Redesigning a minibinder against a FeoA family protein

The target is a FeoA family protein from Croceitalea, and the binder is an 84-residue minibinder.

Target sequence: MATVAELKKGQKGIIKEFSDAFLPIKLLELGCLPGNMVELVQVAPLKDPIYINVNGSHISIRRSVAAQIELDIIEDTPVL

Starting binder sequence: DKADRVLRRAFNRFSRLLRIAMGGKEKLEPTLVREGDTVTLNIRDKSGKEPLVILLDDNVGDPKEVSDFFLSVLEQFVEIKKSQ

Predicted starting complex, target first:
């Protein structure tokens, strides 16, 4: 299963569900909900935290938290 | 308690380094809020239009890990601003 932790810079995904681990309620408040889009914007030089855009909100989270957010990765398709 | 003192020291250092790194041209106002086991570092400018929210979810009791995390956040934020 793909998770937010496996996104590459610029890659997007749609949140499917959460693992059985705890997810901070603050993330739910910021829009980390099934059906919302997540984009990986940047990875810190030391690989942690990662900077993501969740439904318009920009947040940095640890990779361990990102690994608990399951998503379907969106492949960019050229516009014809 | 001890975890809160560790966080406060790291946050104060981070705030100083952030202001130095930004050169004073951008008036960033970092704030640190604890909500249960979740700690949020918010970095807003005076306009407030694009707040940066950073979650410190665990590792808040180890001074070295907290310090390293804040330094990583600082480097990430500087890199984000360079790319804008």
């Amino acid at each position: 299963m793909a998770t937010v932790a496996e996104l590459k810079k610029g890659q997007k995904g749609i949140i499917k569900e959460f693992s059985d681990a705890f997810l901070p309620i603050k993330l739910l408040e910021l829009g980390c909900l099934p059906g919302n889009m997540v984009e990986l914007v940047q990875v810190a030089p030391l690989k942690d935290p990662i900077y993501i855009n969740v439904n318009g909100s920009h947040i940095s989270i640890r990779r361990s938290v990102a690994a608990q957010i399951e998503l379907d990765i969106i492949e960019d398709t050229p516009v014809l | 308690d001890k975890a809160d003192r560790v966080l406060r020291r790291a946050f104060n250092r981070f705030s100083r380094l952030l202001r130095i790194a930004m050169g004073g041209k951008e008036k960033l106002e970092p704030t640190l809020v604890r909500e249960g086991d979740t700690v949020t570092l918010n970095i807003r400018d005076k306009s407030g239009k694009e707040p940066l929210v950073i979650l410190l979810d665990d590792n808040v009791g180890d001074p070295k890990e907290v310090s390293d995390f804040f330094l990583s956040v600082l480097e990430q934020f500087v890199e984000i601003k360079k790319s804008q």

Everything below, structures and outcomes alike, is computed; nothing here has been measured in a laboratory.

Q: The first parent is the starting binder. Two changes are made together: P51M on strand 3 and I80V on helix 2. How does the design compare?

A: It is a better predicted binder and becomes the new parent. Binder P51 makes only slight contact with target H58, while M51 lightly touches both Y51 and H58 of the target. At position 80, valine keeps the isoleucine's contact with target Y51. Nearby, binder L52 now reaches H58 as well. A flexible, nonpolar methionine may suit this spot better than proline, but the changes came together, so neither can be given the credit.

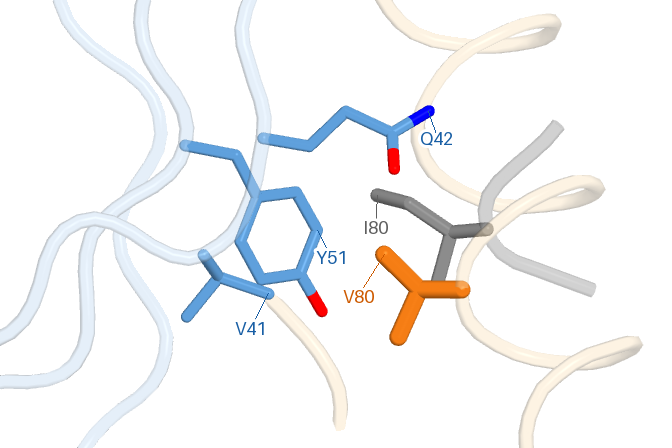
Close-up of I80V, with the old side chain in gray, the new one in orange and target residues V41, Q42 and Y51 in blue. Each close-up shows one of several predicted models, with close polar atoms joined by dashes; the text counts only contacts that most of the models share.

Q: Binder L52 sits in the middle of strand 3. What happens with L52N?

A: The design scores far below the parent, which stays in place. In the parent, L52 lies against Y51, H58 and I59 of the target, a largely nonpolar patch. With asparagine there, the model no longer settles on a trustworthy arrangement of the two proteins, so there are no new contacts to read. The likely reason is polarity: asparagine is close to leucine in size but gives up its greasy surface.

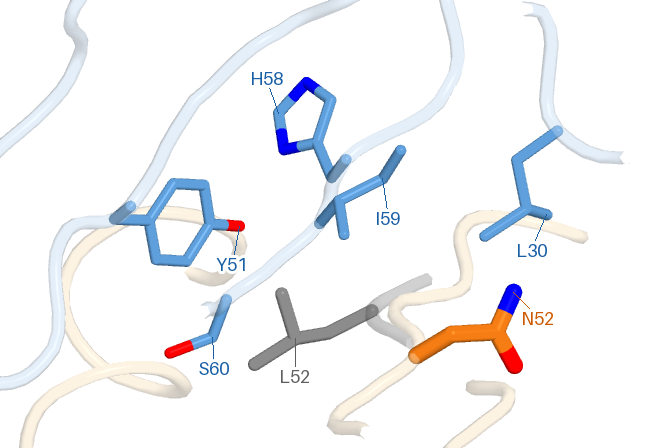
Close-up of L52N, the variant laid onto the earlier design's pose, with target residues L30, Y51, H58, I59 and S60.

Q: L41I changes one aliphatic residue for its isomer on strand 2 of the binder, at a position with no steady contact to the target. Does it matter?

A: It does, by the score: this design is expected to be a stronger binder than the parent and replaces it. The contacts don't explain why. I41 still has no steady partner on the target. Elsewhere, binder L55 gains target P24 but loses K26, and binder I54 loses S60. An effect within the binder itself is possible, but the contacts cannot show it.

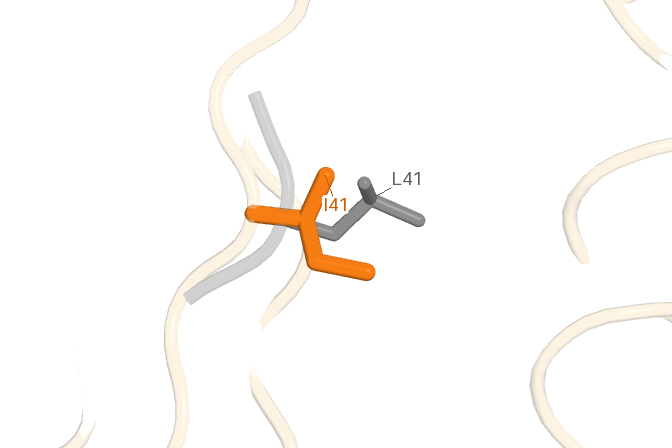
Close-up of L41I, where no target residue is close enough to be drawn.

Q: Helix 2 now carries V80, which rests against V41 and Y51 of the target. What does the larger V80L do?

A: The design is a poorer predicted binder, and the parent is kept. Leucine touches the same two target residues, so a list of partners would not reveal the drop. A hydrogen bond between binder Q76 and target S60 also disappears, though whether that matters is unclear. One inference is size: the extra bulk of leucine may fit less comfortably here than valine.

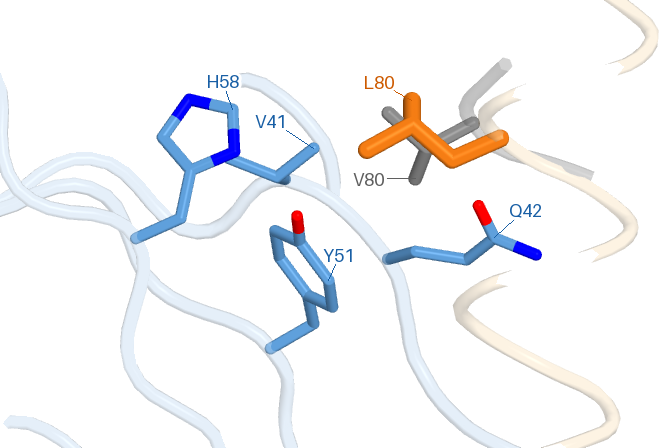
Close-up of V80L, with target residues V41, Q42, Y51 and H58.

Q: Two changes are paired next: I54V on strand 3 and V73R on helix 2. In the parent, I54 only grazes target S60, while V73 sits against P49 and S60. What is the result?

A: The design is far inferior by the score, and the parent stands. The model offers no dependable placement for this variant, so neither new side chain can be assigned a contact. I54V is a mild trim of one nonpolar residue, whereas V73R puts a long, charged side chain where a small nonpolar one had been. The arginine is the more drastic change and the likelier culprit, but the pair was not separated.

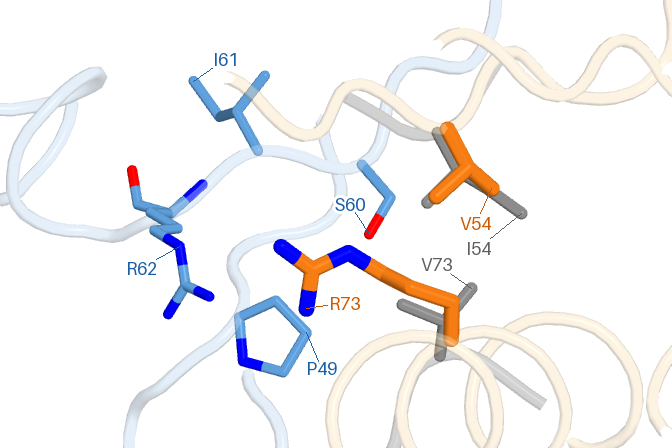
Close-up of V73R and I54V, with target residues P49, S60, I61 and R62.

Q: The same helix position is now made smaller, with V73A alone. How does it fare?

A: This design scores above the parent and takes its place. Alanine only brushes P49 and S60 of the target, where valine had fuller contact, so the gain does not come from more contact at position 73. Around it, binder I54 regains S60, L55 regains K26, and F69 reaches I61. In exchange, L55 loses I61 and the hydrogen bond from Q76 to S60 is gone. A smaller side chain may let its neighbors settle more closely against the target.

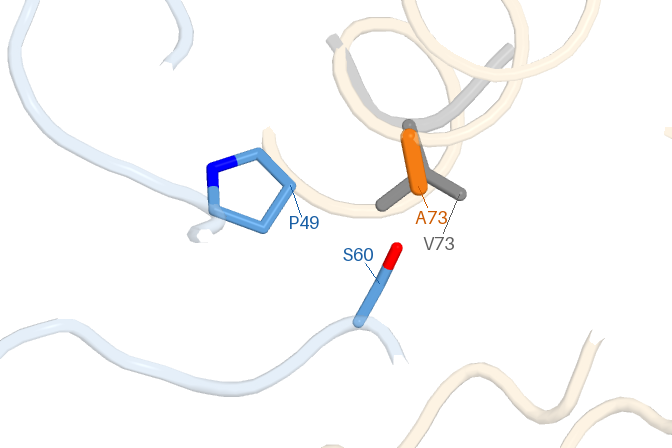
Close-up of V73A, with target residues P49 and S60.

Q: L55 on strand 3 nestles among P24, K26 and L27 of the target. N59, in a loop, lightly touches target R62. What follows from L55K together with N59D?

A: The design is expected to be a much weaker binder, and the parent is retained. K55 keeps its backbone hydrogen bond with target S60, but its side chain now lies against K26 and L30, losing P24 and L27. D59 has no steady partner. Putting a positive lysine beside the target's own positive K26 is a plausible cost, as is the loss of a nonpolar side chain, though N59D could contribute too.

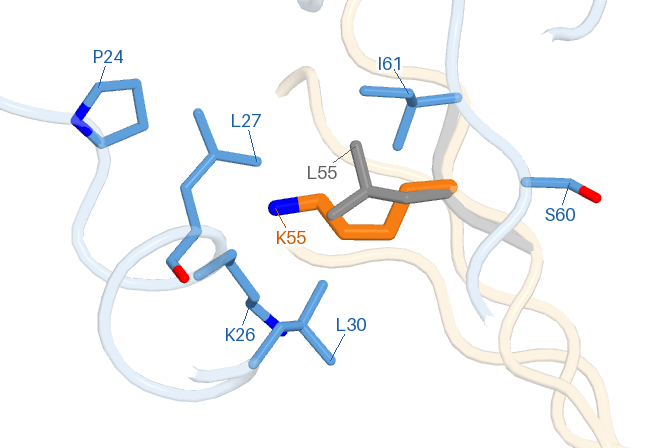
Close-up of L55K, with target residues P24, K26, L27, L30, S60 and I61.

Q: M51L on strand 3 is combined with S83A near the end of helix 2. Does the pair shift the prediction?

A: Hardly at all: the design scores level with the parent, which is not replaced. L51 makes the same light contact with target Y51 and H58 that M51 made, and position 83 has no steady contact before or after. Methionine and leucine are both nonpolar and similar in size, which fits the flat result.

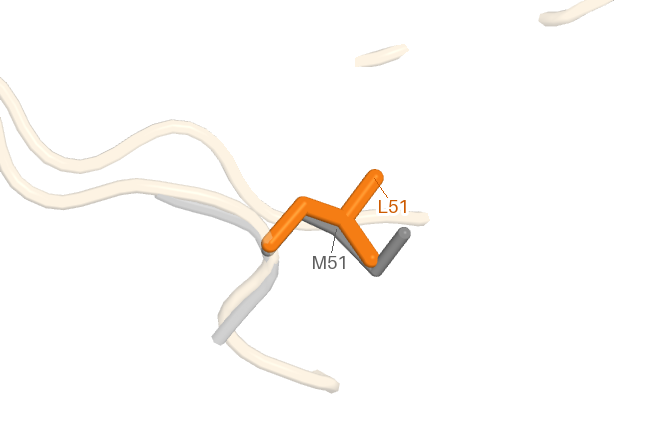
Close-up of M51L from the design that also carries S83A, with no target residue close enough to be drawn.

Q: E50, in the loop just before strand 3, grazes target L30. What does the shorter E50D do?

A: It leaves the predicted binding about where it was, so the parent stays. D50 keeps the negative charge but no longer has a steady contact, and binder L55 picks up target I61. The original touch on L30 was slight, so losing it would be expected to cost little.

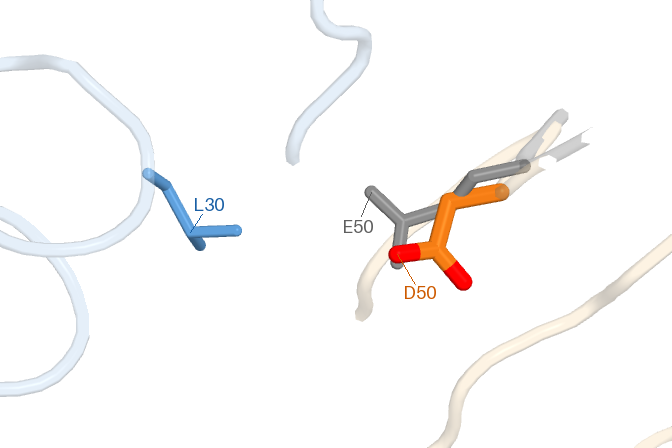
Close-up of E50D, with target residue L30.

Q: R13N, on helix 1, swaps a charged residue for a neutral polar one at a site with no steady target contact. Is there an effect?

A: None worth acting on; the design ranks about equal to the parent, which carries on. N13 has no steady target contact either, and no other contact changes. With the site apparently away from the interface, a neutral outcome is unsurprising.

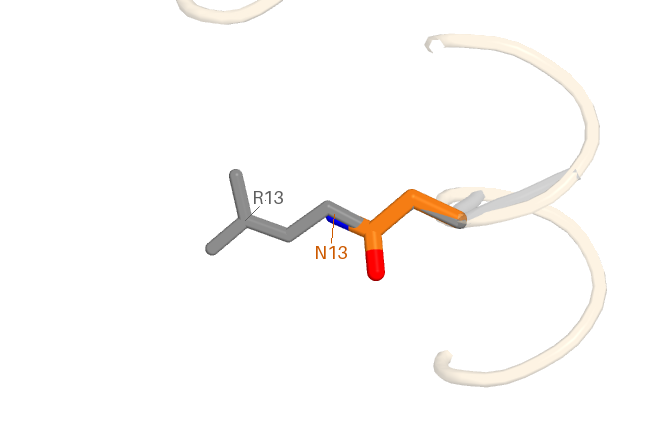
Close-up of R13N, where no target residue is close enough to be drawn.

Q: M51L is now made by itself. What does it do without a partner?

A: The design is again on a par with the parent by the score, and the parent remains. L51 keeps the light touch on Y51 and H58 of the target. Binder F77 loses its contact with target Y51, yet the prediction does not move appreciably. This supports the reading that the two nonpolar side chains are interchangeable here.

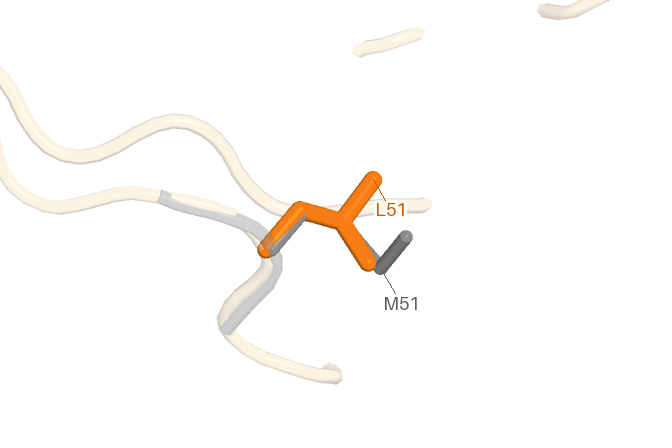
Close-up of M51L made alone, where no target residue is close enough to be drawn.

Q: M51H is paired with D57N, in the loop after strand 3, where D57 rests on target P24. Which way does the score go?

A: Neither way to any real degree, so the parent is kept. H51 has the same slight contact with target Y51 and H58, and N57 still rests on P24. Binder S72 loses P49. The partners at both changed positions are preserved, which may be why the pair is tolerated, although two opposing effects could also cancel.

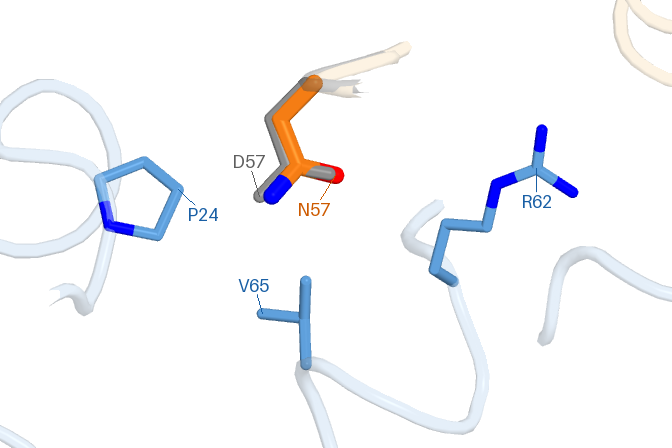
Close-up of D57N, with target residues P24, R62 and V65.

Q: L56, at the end of strand 3, lies against target R62. What does L56K bring?

A: A far poorer predicted binder; the parent stays. K56 leaves R62 and merely grazes target F22. The disturbance spreads: L52 loses its side-chain packing on Y51 and H58 while gaining a backbone hydrogen bond with H58, M51 takes up fuller contact with those two target residues, and T40 loses K26. Like charges repel, so lysine facing R62 is a reasonable explanation.

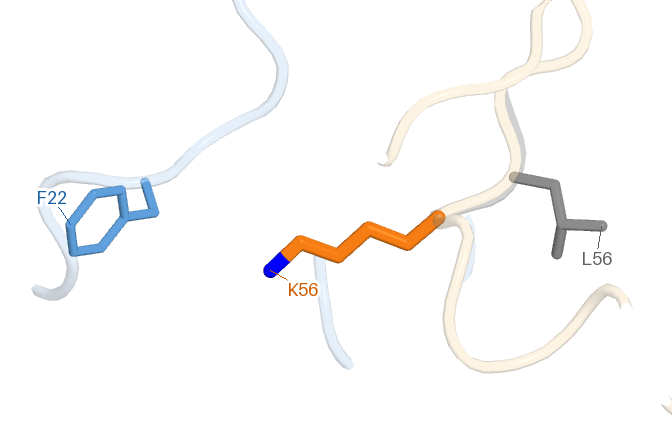
Close-up of L56K, the old binder laid onto the new pose, with target residue F22.

Q: G24E places a negative side chain in a binder loop with no steady target contact. What changes?

A: The design is predicted to bind about as well as the parent, which is carried forward unchanged. E24 finds no steady partner on the target, and no other contact shifts. The added charge appears to be too far from the target to matter much.

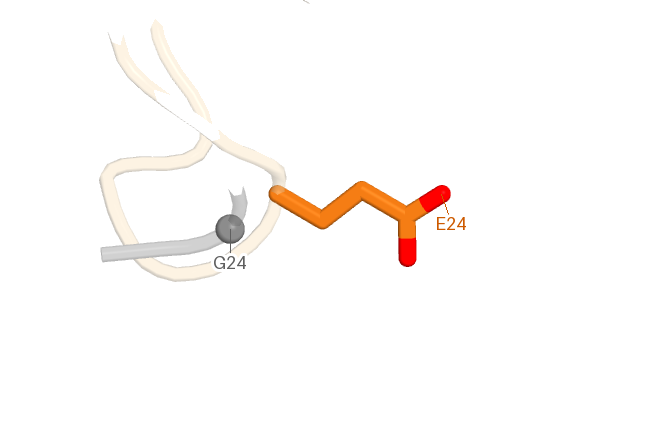
Close-up of G24E, where no target residue is close enough to be drawn.

Q: L55 is tested again, this time with the neutral, polar L55Q. How does it compare?

A: It is inferior to the parent by the score, and the parent holds. Q55 keeps P24 and the backbone hydrogen bond with S60, but loses K26 and L27. Binder E50 forms a salt bridge with target K26 and V53 also packs there, while T40 loses K26 and F77 loses target Y51. Since glutamine carries no charge, lost nonpolar contact is the simpler inference.

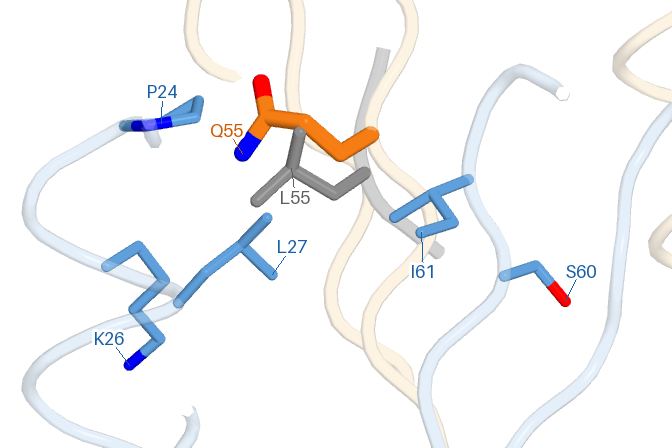
Close-up of L55Q, with target residues P24, K26, L27, S60 and I61.

Q: V60, in the loop before helix 2, has no steady target contact. Does the longer V60M help?

A: Not noticeably; the design scores about the same, and the parent remains. M60 does reach target R62, but the salt bridge between binder E65 and that same arginine is lost. One contact gained and one lost would fit a flat result.

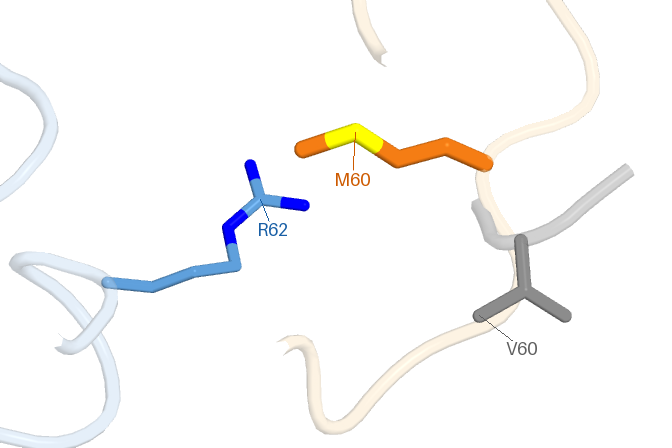
Close-up of V60M, with target residue R62.

Q: Two changes meet around target R62: D58A in the loop and F69D on helix 2. D58 forms a salt bridge with R62, and F69 packs on P49, I61 and R62. What is the outcome?

A: The design is expected to be a weaker binder than the parent, which is kept. D69 makes its own salt bridge with R62, but A58 has no steady contact, and the bridge from E65 is lost. F69's packing on P49 and I61 disappears too. The new charge pair apparently does not make up for the lost aromatic surface and salt bridges, though the two changes cannot be weighed separately.

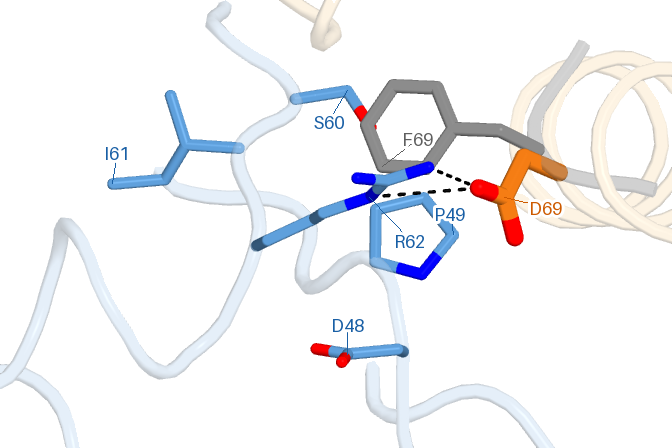
Close-up of F69D, with target residues D48, P49, S60, I61 and R62.

Q: Position 55 now receives another aliphatic residue, in L55I. What does the prediction say?

A: It puts the design level with the parent, so there is no replacement. I55 holds P24, K26, L27 and the backbone hydrogen bond with S60, and adds I59 and I61. T40 loses K26. The extra contacts bring no clear gain, but a nonpolar side chain of the same size is evidently acceptable.

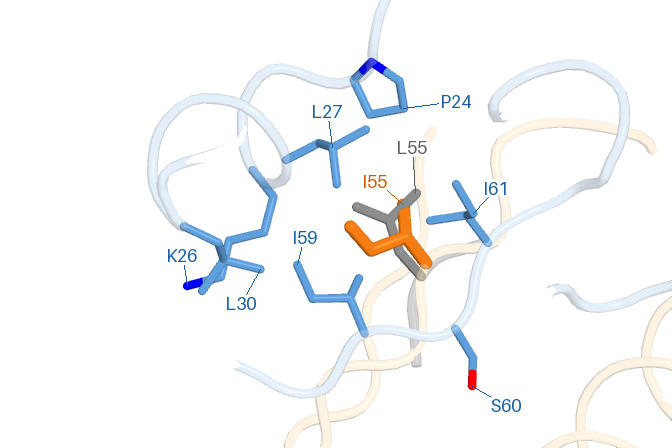
Close-up of L55I, with target residues P24, K26, L27, L30, I59, S60 and I61.

Q: Finally, L52T on strand 3 is joined by V80I on helix 2. Where does this design land?

A: Far below the parent by the score, so the parent stands. T52 gains a hydrogen bond to target Y51 and still packs on it, but H58 and I59 are lost. I80 touches V41 as well as Y51, while F77 loses Y51. A small, partly polar threonine probably covers the nonpolar patch less well than leucine, though V80I may share the blame.

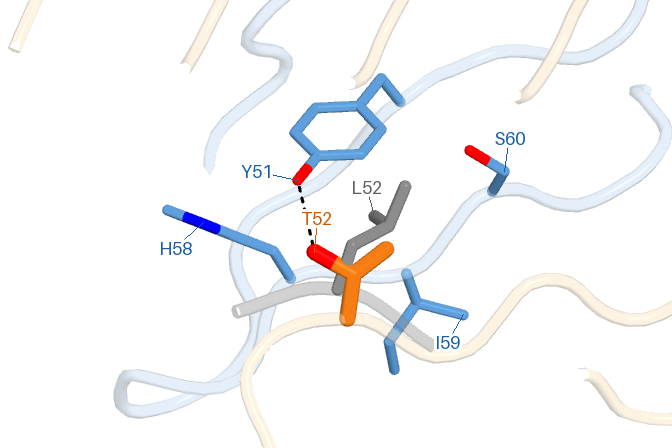
Close-up of L52T, with target residues Y51, H58, I59 and S60.

The best design overall is therefore the one reached with V73A, which carries P51M, L41I, V73A and I80V relative to the start. It scores far above the starting binder, and its predicted interface is a confident one.

Final binder sequence: DKADRVLRRAFNRFSRLLRIAMGGKEKLEPTLVREGDTVTINIRDKSGKEMLVILLDDNVGDPKEVSDFFLSALEQFVEVKKSQ

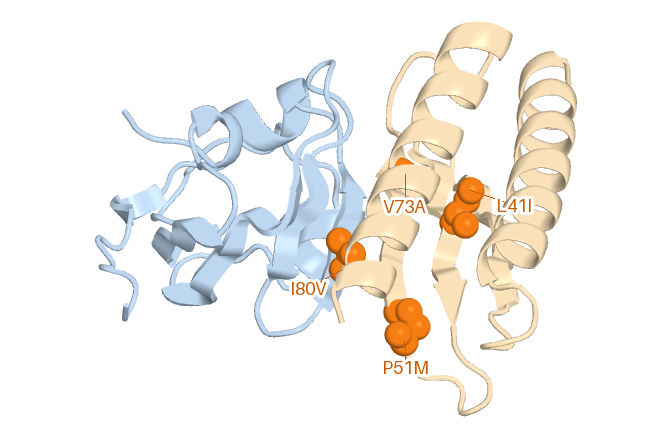
The whole final complex, with the target in pale blue, the binder in pale orange and the side chains that differ from the start shown as orange spheres.

What does this target want from a binder? The predictions favor a nonpolar strand 3 laid along the target. Position 52 should stay leucine, covering target Y51, H58 and I59: asparagine is heavily penalized, and threonine fares as badly in a paired design. Position 55 wants an aliphatic side chain near P24, K26 and L27. Leucine and isoleucine score alike, glutamine is worse, and lysine is far worse alongside N59D. All four keep the backbone hydrogen bond with S60, so that bond alone is not enough. Position 56 favors leucine over lysine beside the positive R62.

On helix 2, the predictions favor a small residue at 73, where alanine beats valine and arginine fails in a paired design. Valine looks best at 80, since leucine is worse, while isoleucine was only ever compared alongside other changes. Phenylalanine at 69 and acidic residues at 58 and 65 seem worth keeping around P49, I61 and R62, but the evidence for 58 and 69 comes from one joint change, and losing the E65 salt bridge in V60M cost nothing clear. Position 51 is tolerant, with methionine and leucine equivalent and histidine acceptable beside D57N. Above all, the predictions advise against placing positive charge against K26 or R62, or polar side chains where leucine meets the target's nonpolar surface.